Designing an antibody Fv against a Pseudomonas transmembrane protein

Target, a Pseudomonas transmembrane protein (possibly one domain of it): MIKHLRNLGWATAFVLTLILGMTFGRLSVERRESLDFWCVGESAHRVIANTKSAWLITRFRLNLIPVGPSHMRMIARVYDADSGVEIGSLRRNSAFRIERQGARLQISVLRSAKGDGDDSGLDLPGSVGMFIFQSGASLSYWIRPLTATRYLIDDGNDTFILCSRR

Starting Fv, numbered sequentially along each chain: VH: QVQLQQPGSELVRPGASVKLSCKASGYGSTGRIIHWVKQRPGQGLEWIGNIDPQTGTINYNEKFKRKATLTVDTSSNTAYMELSSLTSEDSAVYFCTVGQLRYWGQGTSVTVSS VL: DVVMTQTPLSLPVSLGDQASISCRSSQSLLDDDGDNRLHWYLQKPGQSPKLLIYKASNRFSGVPDRFSGSGSGTDFTLKISRVEAEDLGVYFCSQTLHKPFTFGGGTKLEIK

Modelled complex:
């Protein structure tokens, strides 16, 4: 009788330890697998074919995946800088690999493409902060926490993007 | 503003082909995806397809895939649609449009007459 | 293909009346970015379509504020608060989310 109760106690403790270990492992893996951000930015770009500037009001979703391709999606409304009239929408997607070096995030762009509904006609030259939408580019971001849910992304070229964790 | 120039009318024989032009000009006109739309009385408006001059990508409405051929000459900022094997069913006004259907040309009236 | 159903087909009005035109889609027109890719046009006889409202509710440049658009997903409405003579013609909606792009059948706004 007493031997069976001790054996049940050990088996129960072992099962509870195993369940806690599996649960903790799952939560740790889930927290490491992706980070989603909402980011806001403003930029001005020269429209090469028309020699006029356009003003972009942009939003970004940035999904950082430690193991596997990471993704960034940019959505911008395009305005004529002189008149302020909305002339189109810009939509871009990037898939990239990351390598973390402390606060530095080394990025290798795998591919970039126009998103569905892009009607901007803009060519995004390799301007500061836009290389992430150029296939084959290599760049660095620095990610600094401001609060538990807010981050500053610094591209090293005096462009800062404010992001909120989803 | 973006302006799209189309010829006013084309008179063609059954069985022939016609090549319609759409010349874009004005601010923000280069690199825009050009769409083509057919309008017949009683049939309403029908999207034929589009062409992206930046990537060369073409999308056809399946209904028009064997009827229409879309091309673009980026040096002249002019899009073309060739309609083949014309019948009376092809008599319509054909519009070009850009900016997700924001800016429209004046349309070309195609009349197929024997 | 996404079916766009417009009602009414004909809308007789007196000048100064309110007008309301409905457009329903067989599939949601709300994209992943929160935009309804539904647009409203006026076409007068012998003319090309002219954009009035884009993305369900945004007035295009130069469009009078008596025009307003509303709705989301599958049900959309164009309203004209006080009809003027220049507003007469055929109104139609279009969707630009699902290929092939499709159009409503049109609503003729005409004098009683």
């Amino acid at each position: 009788m007493i031997k069976h109760l001790r054996n049940l106690g050990w088996a129960t403790a072992f099962v509870l330890t195993l369940i806690l270990g599996m649960t903790f492992g799952r939560l740790s893996v889930e927290r490491r697998e992706s980070l989603d951000f909402w980011c806001v930015g403003e930029s001005a770009h020269r429209v090469i074919a028309n020699t006029k500037s356009a003003w972009l009001i942009t939003r970004f979703r940035l999904n950082l995946i430690p193991v596997g391709p990471s993704h960034m999606r940019m959505i911008a409304r395009v305005y004529d800088a002189d008149s302020g009239v909305e002339i189109g929408s810009l939509r871009r997607n990037s898939a990239f690999r990351i390598e973390r070096q402390g606060a530095r995030l080394q990025i290798s762009v795998l591919r970039s493409a126009k998103g569905d509904g892009d009607d901007s006609g803009l060519d995004l030259p390799g301007s500061v902060g836009m290389f992430i939408f150029q296939s084959g580019a290599s760049l660095s971001y620095w990610i600094r926490p401001l609060t538990a849910t807010r981050y500053l992304i610094d591209d090293g070229n005096d462009t800062f993007i404010l992001c909120s964790r989803r | 503003q973006v302006q799209l120039q189309q010829p006013g009318s084309e008179l063609v024989r059954p069985g022939a082909s016609v090549k319609l032009s759409c010349k874009a000009s004005g601010y923000g006109s280069t690199g825009r995806i050009i769409h083509w739309v057919k309008q017949r009385p009683g049939q309403g408006l029908e999207w034929i397809g589009n062409i992206d001059p930046q990537t060369g990508t073409i999308n056809y409405n399946e209904k028009f895939k064997r009827k229409a051929t879309l091309t673009v000459d980026t040096s002249s900022n002019t899009a073309y649609m060739e309609l083949s094997s014309l019948t009376s069913e092809d008599s319509a006004v054909y519009f070009c449009t850009v900016g997700q259907l924001r800016y429209w040309g004046q349309g070309t009236s195609v009349t197929v007459s024997s | 293909d996404v079916v766009m159903t417009q009602t009414p087909l004909s809308l007789p009005v007196s000048l100064g009346d309110q007008a309301s035109i409905s457009c329903r889609s067989s599939q949601s027109l709300l994209d992943d970015d929160g935009d309804n890719r539904l647009h409203w046009y006026l076409q007068k006889p012998g003319q090309s379509p002219k954009l009035l409202i884009y993305k369900a509710s945004n007035r295009f440049s130069g469009v009078p504020d008596r025009f307003s658009g509303s709705g989301s997903g599958t049900d959309f409405t164009l309203k004209i608060s006080r009809v003027e003579a220049e507003d007469l013609g055929v109104y139609f909606c279009s969707q630009t989310l699902h290929k092939p792009f499709t159009f409503g059948g049109g609503t003729k706004l005409e004098i009683k």

All structures and effects on binding described here come from computation, and none has been measured by experiment.

Mutant 1. If VH Q100K/R102Y and VL D33E are applied to the starting design, predicted binding goes up. In CDR-H3, VH Q100 rests against target D119, whereas the lysine reaches the backbone of target G117 and hydrogen-bonds to it. VH Y102 gives up the arginine's salt bridge to D119 and only grazes target E86. In CDR-L1, VL E33 stays against target I75, but the pairing with target R91 passes from VL positions 31 and 33 to VL D32. A lysine plausibly suits the acidic loop around G117, although no single mutation can be credited. This mutant becomes the reference.

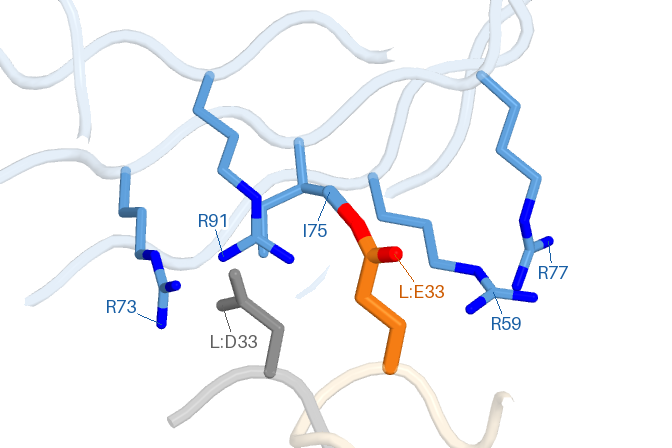
VL D33E beside target R59, R73, I75, R77 and R91, with the old side chain gray, the new one orange and target residues blue. These views use one predicted model apiece and draw its polar contacts as dashes; some don't hold up in repeat predictions, and the text doesn't count them.

Mutant 2. For VH G28F, the predicted verdict on binding is favorable. This CDR-H1 glycine merely brushes target N50. The phenylalanine settles among target V47, A49, A54, V78, I87 and L122, and neighboring VH Y27 gains hydrogen bonds to target S53 and D80. The likely explanation is that the ring covers a hydrophobic patch that glycine leaves bare. The mutation is carried forward.

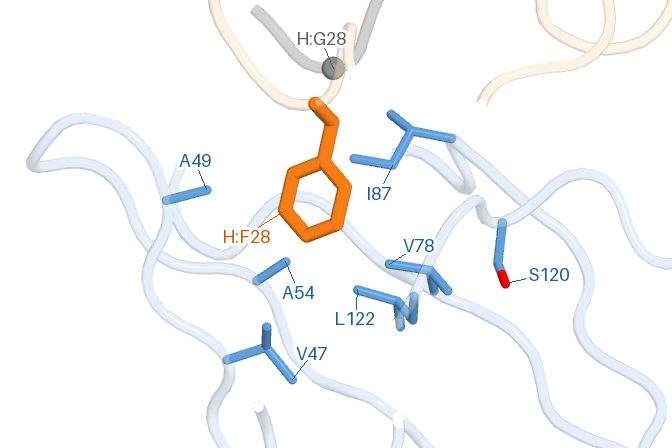
VH G28F with target V47, A49, A54, V78, I87, S120 and L122.

Mutant 3. Relative to the reference, VH T30K/I34M/T57K with VL R37L makes the modelled interaction stronger. VH position 30 stays at the fringe of the target loop near G121, and the other mutated positions make no lasting contact before or after. Elsewhere, VH R32 comes to lie against target D119, and VL E33 forms a salt bridge with target R59. The effect may be indirect, since the mutated residues' own contacts do not explain it. All four mutations join the reference.

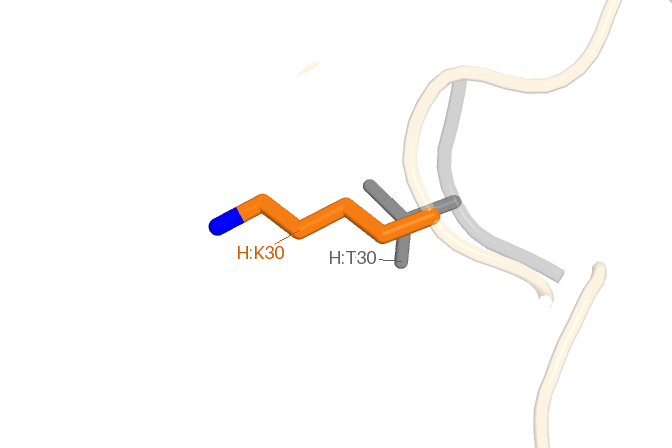
VH T30K, with no target residue near enough to be drawn.

Mutant 4. With VH R32Q/G99Q/Y103K and VL S61N in place, the Fv is expected to bind much worse. VH R32, in CDR-H1, hydrogen-bonds to the backbone of target I87 and D119, tying a strand to a loop. Glutamine replaces these bonds with one to the backbone of S120. VH Q99 makes only glancing contact, VH K103 makes nothing steady, and VL N61 leans on target S83. VH Y27 and F28 also slip off I87. Loss of the arginine is a reasonable suspect, but this mutant does not isolate it. The reference is unchanged.

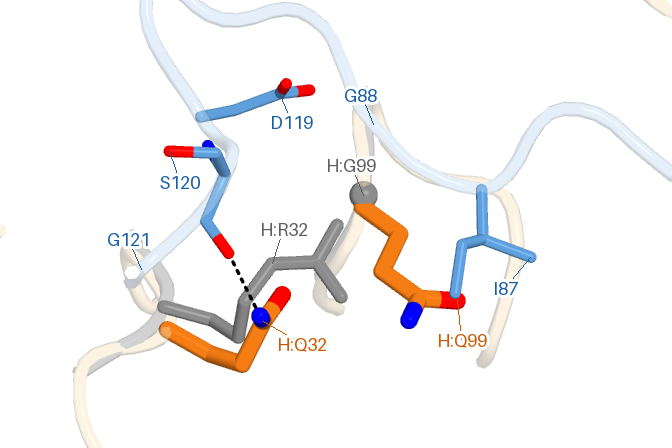
VH R32Q/G99Q near target I87, G88, D119, S120 and G121.

Mutant 5. If VL Y54R is introduced, computed binding goes down. This framework tyrosine lies against target V85 and E86 and hydrogen-bonds to the E86 backbone. Arginine gains a salt bridge with E86 but loses both the backbone bond and the V85 contact. An exposed ion pair competes with water, so it probably cannot repay the loss of a well-seated ring. The tyrosine stays.

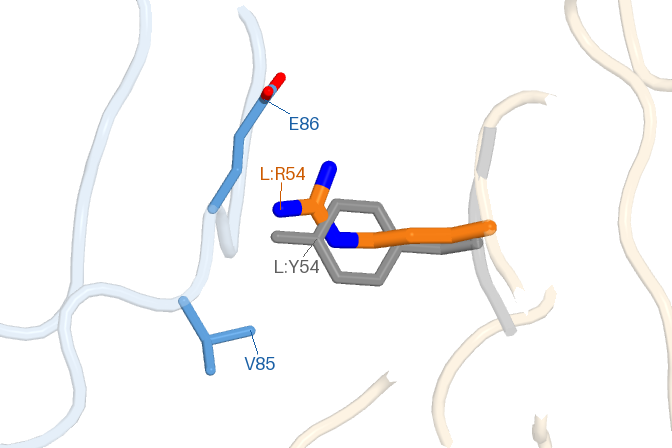
VL Y54R beside target V85 and E86.

Mutant 6. Looking at VH Y27N/D52H with VL Y54F, the predicted verdict is strongly unfavorable. In the reference, VH Y27 sits against target K52, S53, D80 and I87, VH D52 in CDR-H2 pairs with target K114, and VL Y54 bonds to the E86 backbone. The mutations remove a ring, a negative charge and a hydroxyl, respectively. The mutant cannot be placed reliably on the target, so its contacts are unknown and the blame cannot be divided. It is set aside.

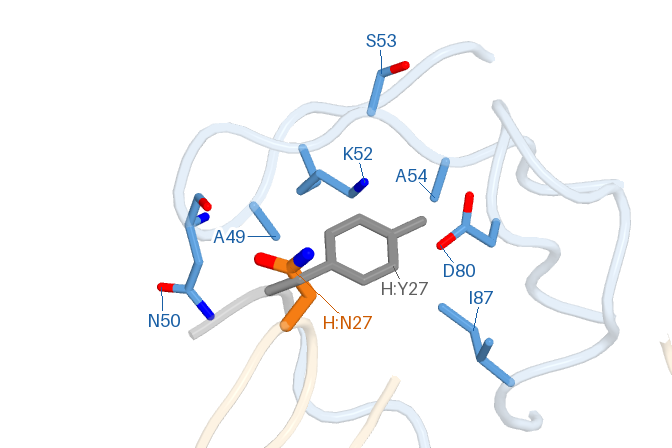
VH Y27N with target A49, N50, K52, S53, A54, D80 and I87.

Mutant 7. Compared with the reference, VH K100T with VL D35Y weakens the modelled interaction. VH K100 here bonds to the backbone of target G117 and forms a salt bridge with D119, while threonine offers only a hydrogen bond to D119. VL Y35 lies against target R77 and hydrogen-bonds to it, replacing the aspartate's salt bridge. Each mutation trades a complementary charge for a neutral group, and either or both could account for the decline. Neither is kept.

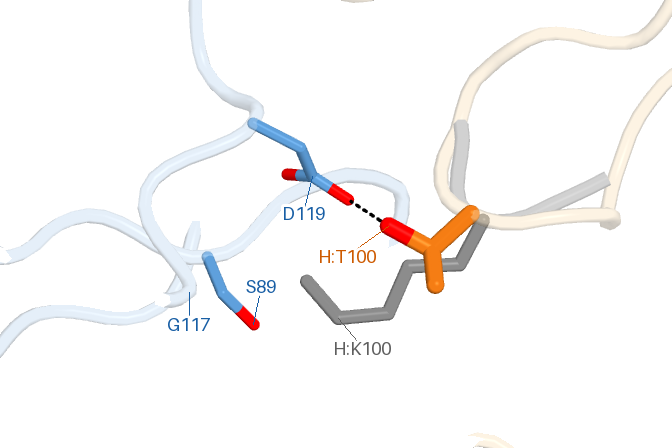
VH K100T near target S89, G117 and D119.

Mutant 8. Carrying VH R32N alone, the Fv is predicted to bind much worse. Asparagine only skims target D119, S120 and G121, and the arginine's bonds to the I87 and D119 backbone disappear. This mutant isolates the position and agrees with mutant 4. It appears that an amide lacks the reach and the spread of hydrogen-bond donors needed to hold strand and loop at once. The arginine is retained.

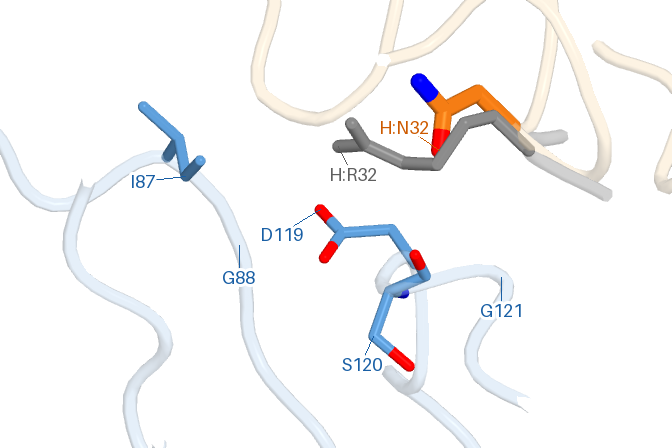
VH R32N near target I87, G88, D119, S120 and G121.

Mutant 9. If VH Y27T and VL F60W are applied, predicted binding rises. Threonine gives up the tyrosine's hydrogen bonds to target S53 and D80 and rests against A49 and K52. Next to it, VH F28 picks up K52 and S53 while leaving L122. In CDR-L2, VL W60 lies on target V85 as the phenylalanine does, and its larger ring may cover that side chain better. The contacts alone do not show which mutation helps. This mutant is the new reference.

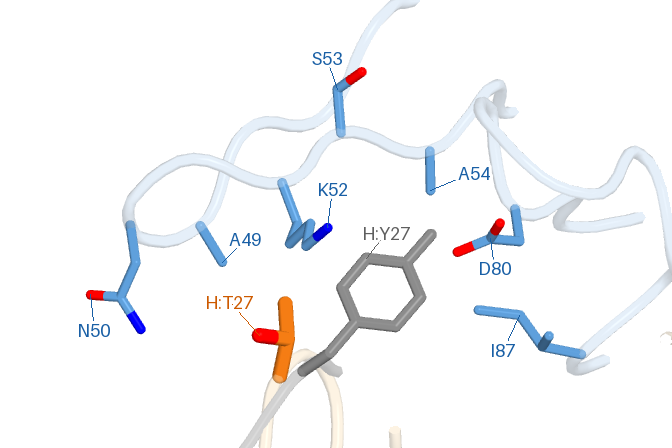
VH Y27T with target A49, N50, K52, S53, A54, D80 and I87.

Mutant 10. For VH G99E with VL D31N, the computed verdict is unfavorable. Where the CDR-H3 glycine hardly meets the target, glutamate presses on I87 and G88 and bonds to the G88 backbone. However, VH T27 loses target A49, and VH F28 loses V47 and S53. VL N31 also forfeits the salt bridge that D31 makes with target R91 in this reference. The added bulk may displace CDR-H1, or the lost charge may matter. Both mutations are dropped.

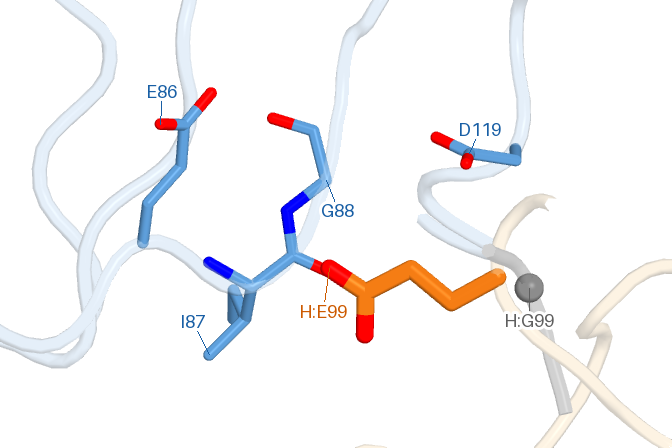
VH G99E beside target E86, I87, G88 and D119.

Mutant 11. Against the reference, VH I33M with VL E33Y/S61T leaves the modelled interaction about as strong. VH M33 rests on target D119 as isoleucine does, and VL T61 loses a marginal contact. VL Y33 exchanges the salt bridge with target R59 for backbone hydrogen bonds and broad packing on I57, R59, I75, A76 and R77. Meanwhile VH F28 shifts from target V47 and A49 toward D80 and L122. Gains and losses may cancel, and the reference stands.

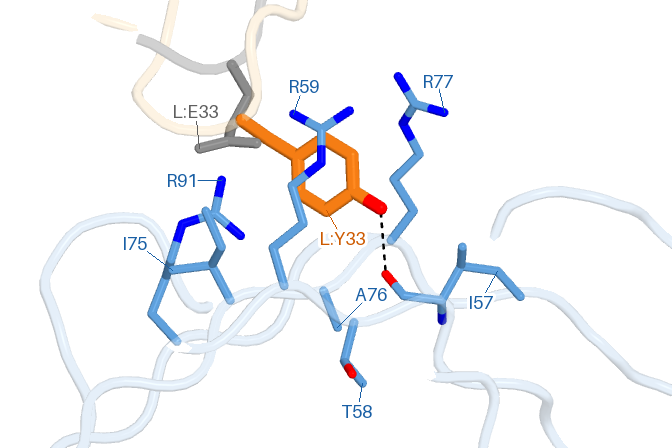
VL E33Y with target I57, T58, R59, I75, A76, R77 and R91.

Mutant 12. With VH K30Q and VL D32Y in place, the Fv is expected to bind about equally well. VH position 30 remains peripheral to target G121. VL Y32 loses the salt bridge to target R91 and finds no steady partner, and VL E33 lets go of R59. These pairs seem individually dispensable, perhaps because VL D31 still serves R91. The mutations are not adopted.

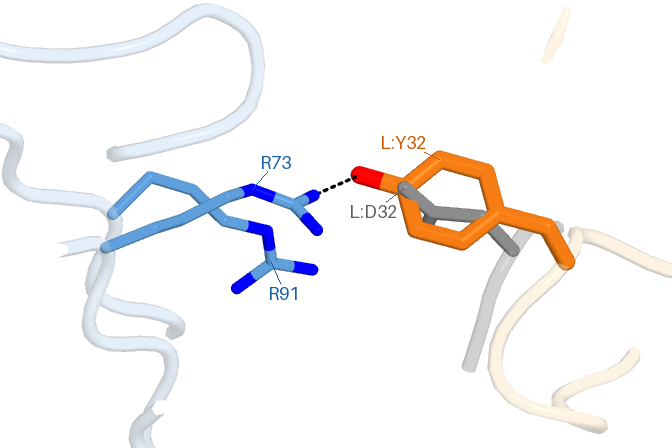
VL D32Y near target R73 and R91.

Mutant 13. If VH I33R is introduced, computed binding falls. The CDR-H1 isoleucine lies against target D119. Arginine bonds to the backbone of D118 but brings its positive charge close to target K114, and VH T27 and F28 lose some of their packing. Repulsion is a plausible cause, consistent with neutral methionine being tolerated in mutant 11. The isoleucine stays.

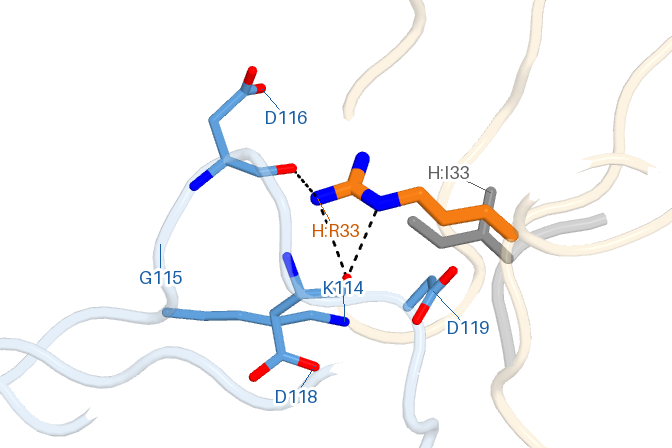
VH I33R beside target K114, G115, D116, D118 and D119.

Mutant 14. Looking at the reversion VH T27Y, the predicted verdict is neutral. Tyrosine recovers its hydrogen bonds to target S53 and D80 and its contact with I87, while VH F28 gives up K52 and S53 and returns to L122. The two arrangements seem equivalent, which suggests that VL F60W supplies the gain in mutant 9. The reference keeps threonine.

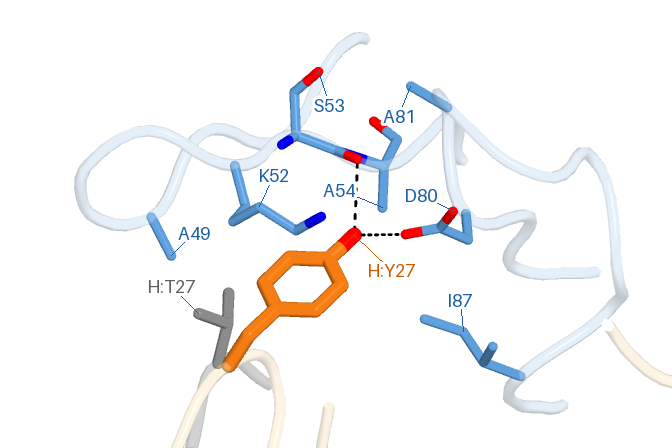
VH T27Y with target A49, K52, S53, A54, D80, A81 and I87.

Mutant 15. Relative to the reference, VL R59L makes the modelled interaction neither stronger nor weaker. Both side chains at this CDR-L2 position only graze target V85. The leucine is presumably too distant for its hydrophobicity to count. The reference is unchanged.

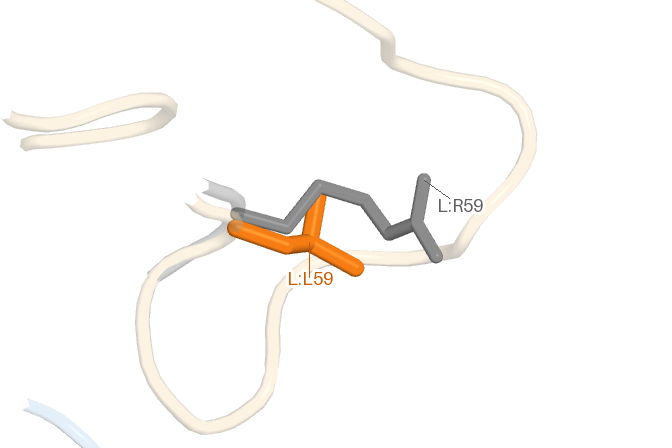
VL R59L, with no target residue near enough to be drawn.

The best design overall is mutant 9, which carries VH Y27T/G28F/T30K/I34M/T57K/Q100K/R102Y and VL D33E/R37L/F60W. Its interface is modelled with confidence, and it is predicted to bind far better than the starting Fv.

Final sequence: VH: QVQLQQPGSELVRPGASVKLSCKASGTFSKGRIMHWVKQRPGQGLEWIGNIDPQTGKINYNEKFKRKATLTVDTSSNTAYMELSSLTSEDSAVYFCTVGKLYYWGQGTSVTVSS VL: DVVMTQTPLSLPVSLGDQASISCRSSQSLLDDEGDNLLHWYLQKPGQSPKLLIYKASNRWSGVPDRFSGSGSGTDFTLKISRVEAEDLGVYFCSQTLHKPFTFGGGTKLEIK

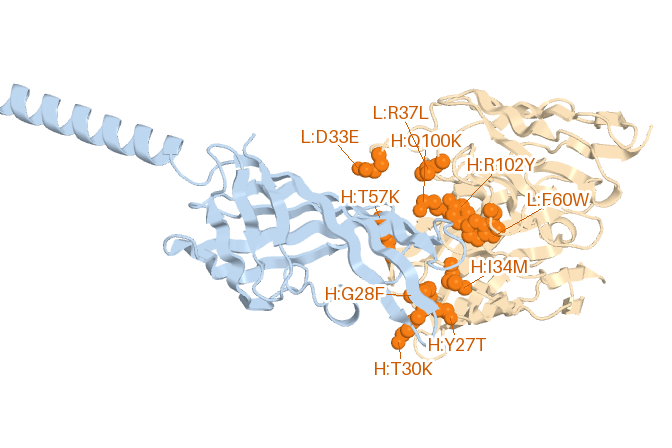
The final complex, with the target pale blue, the Fv pale orange and side chains that differ from the start as orange spheres.

For this target, the predictions most clearly favor a large hydrophobic ring at VH 28, over target V47, A49, A54 and I87, and arginine at VH 32, linking the backbone of I87 and D119. They also favor aromatic residues at target V85 and E86, namely tyrosine at VL 54 and probably tryptophan at VL 60.

The best model also matches charges: VH K100 faces target D119, VH D52 faces K114, and the acidic VL residues 31, 32, 33 and 35 face R59, R77 and R91. These are tested only in combinations, so their individual worth is less certain. VH 27 accepts threonine or tyrosine, and VH 30 and VL 32, 33 and 59 appear tolerant.

The predictions argue against an amide at VH 32, arginine in place of the VL 54 ring, and a positive charge at VH 33 beside K114. More tentatively, they favor keeping glycine at VH 99, since both mutants with a larger residue there fare worse.